Target, D-ribose pyranase: MRRSGLWHPRLAALAAGLGHGDLLVVADAGLPVPRGVEVVDLAVARGEPGLLTVLRPILAELIVEHATLAAELTDRKLIDEITAQLGDIAVTWTTHDELKQQTAGAAAVVRTGEDTPFSNVVLRAGVAF

Starting minibinder, 89 residues: SNQIRNMIKQLLEILKRVAGKFPNPKDAEKGIKLAEELLKGEDSYEEAIKKLEEIQKIVEQLPPSKDATVAKAIVAYLIDDFKDLLAAQ

Predicted starting complex, target first:
């Protein structure tokens, strides 16, 4: 059992194994996931775990060069908290339909219990160098 | 903030991309000019809100599209963000 970082074995493996340009989606409870895309389903109950609870340790371990958010996300407090965790990571806003299209090419989708509509975050893995 | 600046950059890129879709070409020119001014970062919060409210009226003229959806969302978010910043002074 590690003192810090990602304790979840599959999440730790994804963070270590994603290549430059690979996509990891941190999803709300409702995002449809296309057949053939791996889902790491963490949802326990409505709202649990929240999106931010899952996003934080992923961002601590994965080098992210870019993030995509849906323009249909209107929860201002949640937007502010997501962007605060992202820091200087560049963000593109797109439609939810376009975000769903990106999900088809994702290395994996991490399903949370987040029940705020349209709160999905698409992370693009970067490089340290 | 850096994220506000990035959102204004995306708004400007969208306005340039959809410039030909405005019923009145002068609305495209005005929207682009206002977004370029916002990007300079020299406006007071109150001035920024006024410019964004003008851009909001302009983007409402766009026919339905993915770009129109994103532009409207960005403008609405930025207006609310600057209003919060103004209120915190």
């Amino acid at each position: 059992m590690r003192r810090s970082g990602l304790w979840h074995p599959r999440l730790a493996a994804l963070a270590a194994g994603l290549g430059h340009g690979d996509l990891l989606v941190v999803a709300d409870a409702g995002l449809p996931v296309p057949r053939g895309v791996e889902v790491v389903d963490l949802a326990v109950a409505r709202g649990e775990p929240g999106l931010l609870t899952v996003l934080r340790p992923i961002l601590a371990e994965l080098i992210v060069e870019h993030a995509t958010l849906a323009a249909e996300l209107t929860d201002r407090k949640l937007i502010d908290e997501i962007t605060a965790q992202l820091g200087d990571i560049a963000v593109t806003w797109t439609t939810h339909d376009e975000l769903k299209q990106q999900t088809a090419g994702a290395a994996a989708v991490v399903r949370t219990g987040e029940d705020t509509p349209f709160s999905n975050v698409v992370l693009r893995a970067g490089v340290a160098f | 903030s850096n994220q506000i600046r990035n959102m204004i950059k995306q708004l400007l890129e969208i306005l340039k991309r959809v410039a030909g879709k405005f019923p009145n070409p002068k609305d495209a020119e005005k929207g682009i000019k206002l977004a370029e001014e916002l990007l300079k970062g020299e406006d007071s919060y109150e001035e920024a809100i006024k410019k964004l409210e003008e851009i909001q009226k302009i983007v409402e003229q766009l026919p339905p599209s993915k770009d129109a959806t994103v532009a409207k969302a960005i403008v609405a978010y930025l207006i609310d963000d600057f209003k919060d910043l103004l209120a915190a002074q």

The site spans a target strand carrying Trp93, a helix carrying Arg76, Ile79 and Asp80, and the loops around them. Every structure and binding effect described here is computed, and none has been measured in a lab.

From binder helix 1, Gln3 hydrogen-bonds to the backbone of target Gly87 and Ile89, while Met7 and Gln10 lie against target Trp93. From binder helix 4, Lys66, Thr69, Val70 and Ala73 cover the strand and adjacent loops, and Tyr77, Asp80, Asp81 and Asp84 face the target helix. Both chains have an Asp80, so I specify which I mean. Edits are always to the binder, and each variant is compared with the parent sequence, meaning the best design so far.

Tyr77Pro + Asp81Glu ranks far lower than the parent sequence. Tyr77 normally rests against target Arg76 and Ile79 and hydrogen-bonds to target Asp80, while Asp81 forms a salt bridge with that arginine. The variant has no reliable placement on the target. Proline probably disrupts helix 4, although the two edits cannot be separated here.

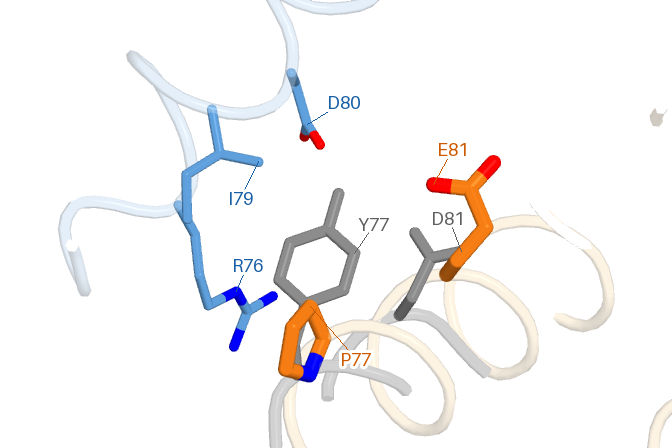
Tyr77Pro + Asp81Glu beside target Arg76, Ile79 and Asp80, with old side chains in gray, new ones in orange and target residues in blue. Throughout, dashed lines are the polar contacts of just the one model drawn; the text counts only contacts that most of the models share.

Gln3Phe + Lys66Arg + Val70Leu is expected to hurt. Phe3 trades glutamine's backbone hydrogen bonds for packing against target Thr83 and Val91. Arg66 keeps the salt bridge to target Glu98, and Leu70 still sits on target Trp93 and Thr94. The lost hydrogen bonds are a plausible cost, as is a new close approach between binder Asp84 and target Asp80, both negative.

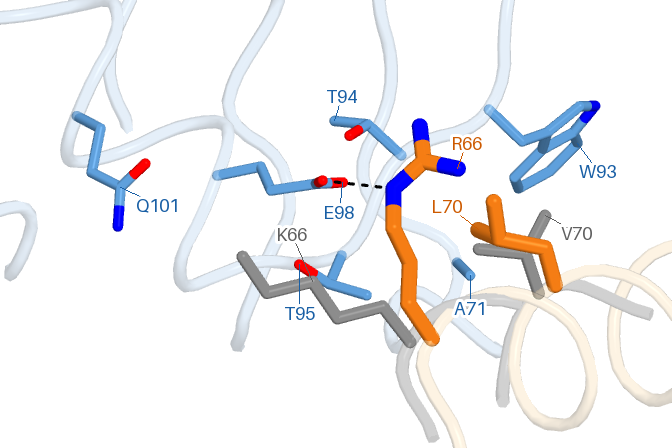
Val70Leu and Lys66Arg with target Ala71, Trp93, Thr94, Thr95, Glu98 and Gln101.

Asn2Gly + Lys66Ile scores far below the parent sequence. Asn2 only grazes target Asp88, whereas Lys66 lies against target Thr95 and pairs with Glu98. Isoleucine cannot make that charge pair, and glycine may loosen the start of helix 1, but the modelled complex is too uncertain to confirm either idea.

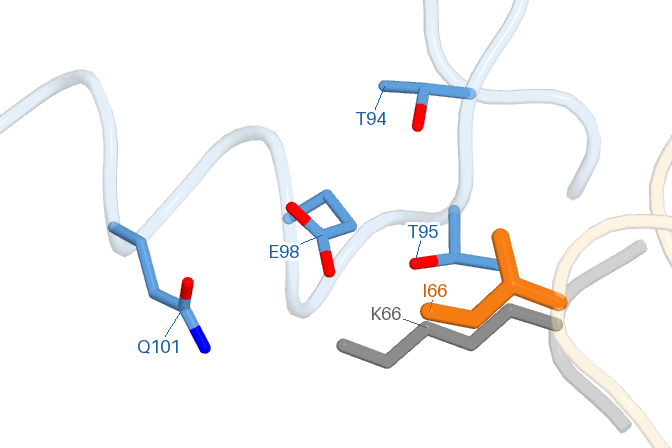
Lys66Ile near target Thr94, Thr95, Glu98 and Gln101.

Tyr77Asp alone is predicted to be very harmful, and no dependable binding mode emerges. Aspartate probably fails twice over: it removes the ring that covers target Arg76 and Ile79, and it brings a negative charge toward target Asp80, the tyrosine's hydrogen-bond partner.

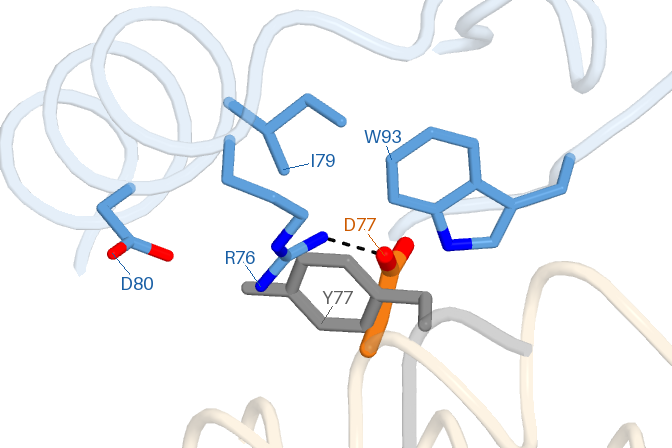
Tyr77Asp with target Arg76, Ile79, Asp80 and Trp93.

With Gln10Phe + Asp84Tyr, the design ranks much lower. Gln10 lies along target Thr92 and Trp93 and hydrogen-bonds to the Trp93 backbone, and Asp84 forms a salt bridge with target Arg76. The new contacts are unresolved, but neither aromatic can reproduce the polar interaction it replaces, which may explain the drop.

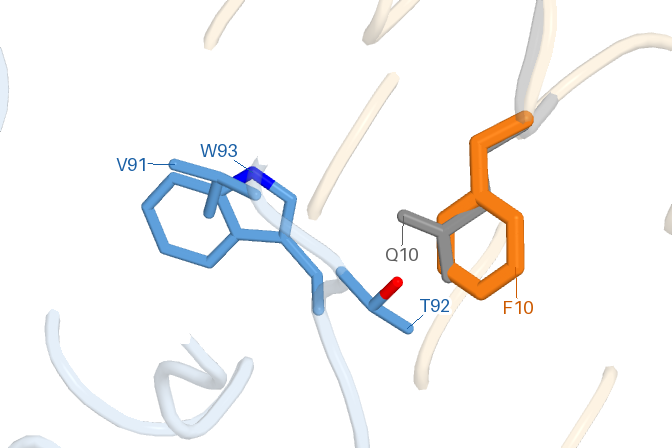
Gln10Phe overlaid on the parent's pose, beside target Val91, Thr92 and Trp93.

Asn6Tyr + Val70Trp is expected to hurt badly. Asn6 just brushes target Ala90, while Val70 fits against target Trp93 and Thr94. Tryptophan may be too large for that space, though the variant does not dock convincingly and the tyrosine could share the blame.

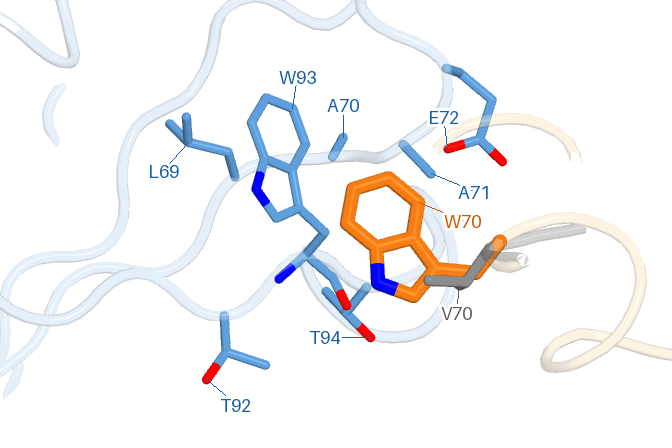
Val70Trp superimposed on the parent's pose, among target residues including Ala71, Trp93 and Thr94.

Asn6Lys by itself scores far below the parent sequence, with no trustworthy placement. The asparagine's marginal contact with target Ala90 does not explain so large a loss.

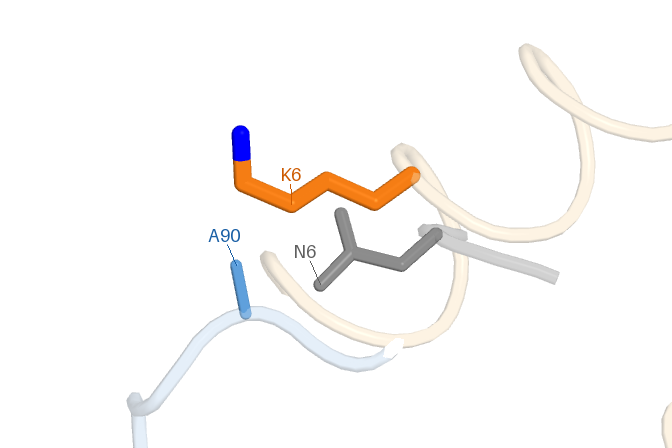
Asn6Lys next to target Ala90.

Gln10Asn + Lys66Leu gives a much poorer predicted binder, whose position on the target is uncertain. Asparagine keeps the amide but is one carbon shorter, so it may not reach the backbone of target Trp93. Leucine, meanwhile, gives up the charge that pairs with target Glu98. Either edit could be responsible.

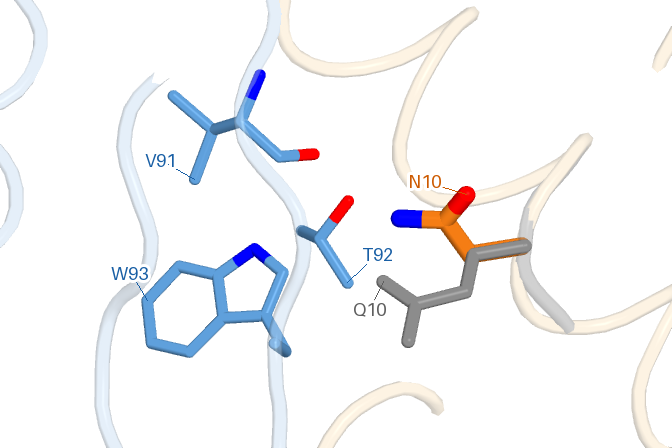
Gln10Asn laid onto the parent's pose, with target Val91, Thr92 and Trp93.

Val70Asp ranks far lower. Valine offers a small nonpolar surface to target Trp93 and Thr94. No clear complex is predicted with aspartate, likely because a carboxylate there would have to shed water without gaining a positive partner.

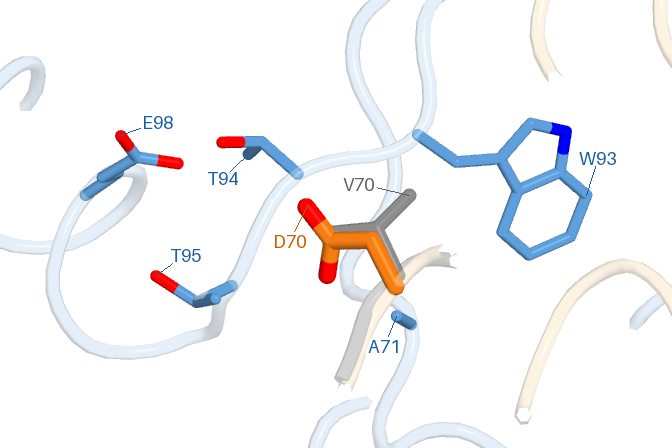
Val70Asp overlaid on the parent's pose, with target Ala71, Trp93, Thr94, Thr95 and Glu98.

Gln3Trp + Gln10Leu + Asp80Ile is predicted to be very harmful. In the parent, both glutamines hydrogen-bond to target backbone, and the backbone of binder Asp80 hydrogen-bonds to target Arg76. The variant yields no contacts worth trusting. Losing both amides plausibly leaves helix 1 without its polar anchors.

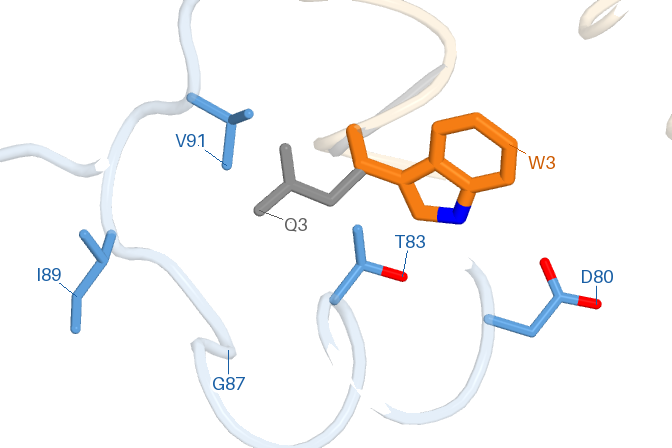
Gln3Trp superimposed on the parent's pose, near target Asp80, Thr83, Gly87, Ile89 and Val91.

Ala73Ser + Asp84Glu scores below the parent sequence. Ser73 keeps alanine's contact with target Ala71 and adds a hydrogen bond to its backbone. Glu84 retains the salt bridge to target Arg76 and packs against it, but also comes close to target Asp80. That repulsion, or the cost of burying a hydroxyl, may outweigh the added contacts.

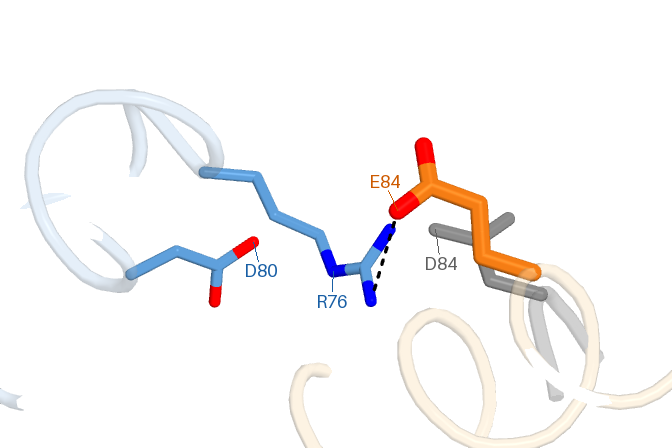
Asp84Glu beside target Arg76 and Asp80.

Asn2His + Asn6Phe + Ala73Met is a much poorer predicted binder and cannot be placed with confidence. The original asparagines only skim target Asp88 and Ala90, while Ala73 sits directly against target Ala71. Methionine may crowd that loop, but its effect is not isolated.

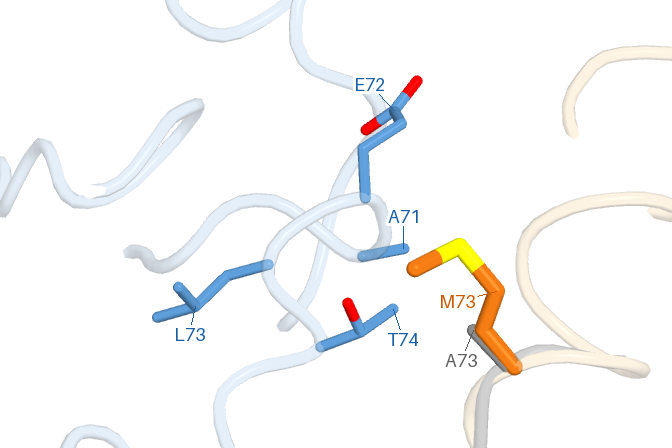
Ala73Met laid onto the parent's pose, with target Ala71, Glu72, Leu73 and Thr74.

Asp81Lys is expected to help, and this variant becomes the parent sequence. Asp81 pairs with target Arg76 but also sits near the like charge of target Asp80. Lysine instead forms a salt bridge with target Asp80, and binder Asp80 now packs against and pairs with target Arg76. The gain probably comes from turning a repulsion into an attraction while the arginine stays paired, even though binder Asp84 now lies near target Asp80.

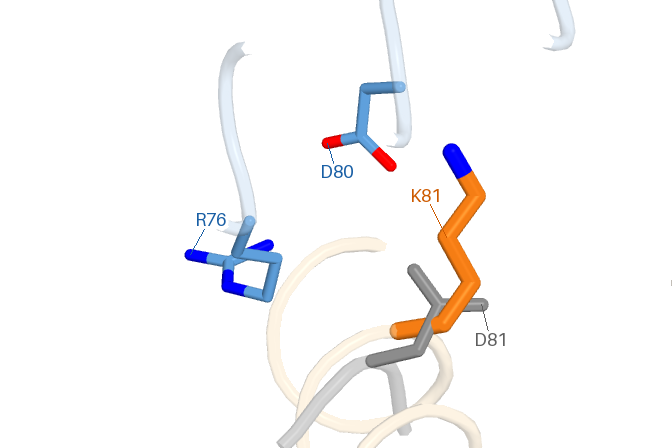
Asp81Lys with target Arg76 and Asp80.

On this new parent, Asn6Gln is predicted to be harmless, ranking about the same, and is not carried forward. The faint contact with target Ala90 gives way to no persistent contact, suggesting that it contributes little.

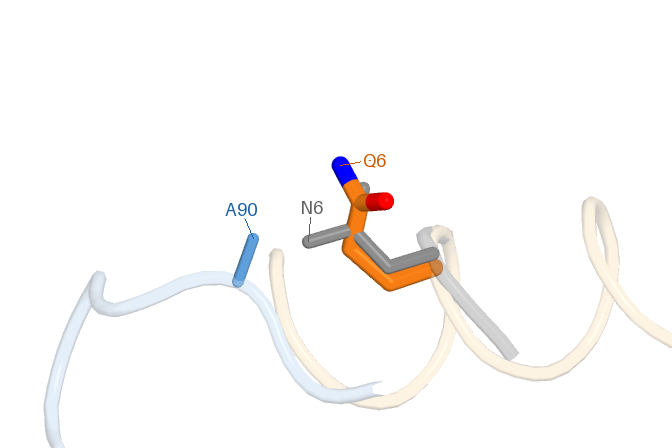
Asn6Gln near target Ala90.

Tyr77Lys + Asp80Met ranks higher, and both edits enter the parent sequence. Lys77 loses tyrosine's contacts with target Arg76 and Asp80, but hydrogen-bonds to the backbone of target Ala71 and Leu73 and lies against Ile79 and Trp93. Lysine seems well suited, with a hydrocarbon stem for nonpolar neighbours and an amine for backbone carbonyls, a combination that aspartate and proline lack. Met80 still touches target Arg76 but loses the salt bridge. Lys77 is therefore the likelier source of the gain, though it is not tested alone.

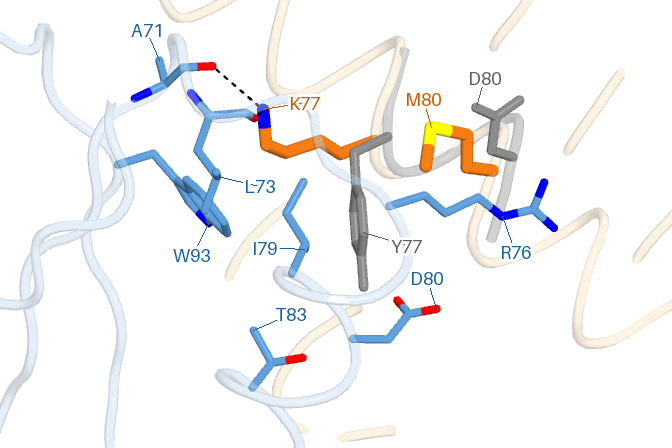
Tyr77Lys + Asp80Met among target Ala71, Leu73, Arg76, Ile79, Asp80, Thr83 and Trp93.

Lys26Glu + Lys66Ser + Met80Asp scores above the parent sequence and is kept. Position 26, in helix 2, makes no lasting target contact before or after. Lys66, which in this parent touches target Thr95 and Glu98 without a salt bridge, becomes a serine that hardly reaches them. Binder Asp80 restores the salt bridge with target Arg76, the most visible explanation, although the other edits may contribute.

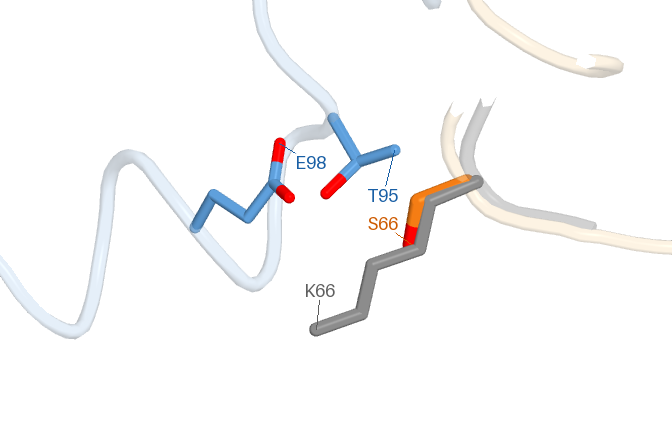
Lys66Ser beside target Thr95 and Glu98.

That variant is the best design overall: SNQIRNMIKQLLEILKRVAGKFPNPEDAEKGIKLAEELLKGEDSYEEAIKKLEEIQKIVEQLPPSSDATVAKAIVAKLIDKFKDLLAAQ

It differs from the start by Lys26Glu + Lys66Ser + Tyr77Lys + Asp81Lys, ranks far higher, and has a confidently predicted interface. In its model, binder Asn2 also hydrogen-bonds to target Asp88, and binder Ile74 rests against target Trp93.

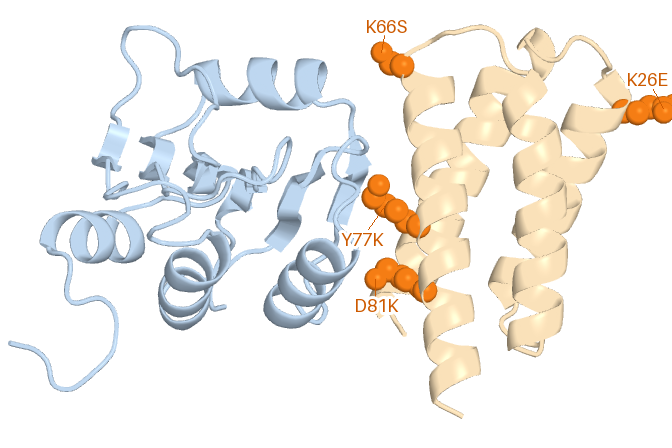
The whole final complex, with the target in pale blue, the binder in pale orange and side chains that differ from the start as orange spheres.

For this target, the predictions favor nonpolar packing around target Trp93, supplied by binder Met7, Val70, Ile74 and the stem of Lys77, with a small Ala73 against target Ala71. Around that patch they favor side chains that hydrogen-bond to target backbone: glutamines at binder positions 3 and 10, and lysine at 77. Along the target helix they favor matching both charges, with binder aspartates at 80 and 84 for target Arg76 and lysine at 81 for target Asp80. A salt bridge from binder position 66 appears dispensable, although the variants with isoleucine or leucine there rank poorly.

The clearest things to avoid in the binder, each predicted from a single edit, are aspartate at 70 or 77 and lysine at 6. Combined edits also argue, less directly, against proline in helix 4, bulky residues at 70 or 73, and replacing either anchoring glutamine.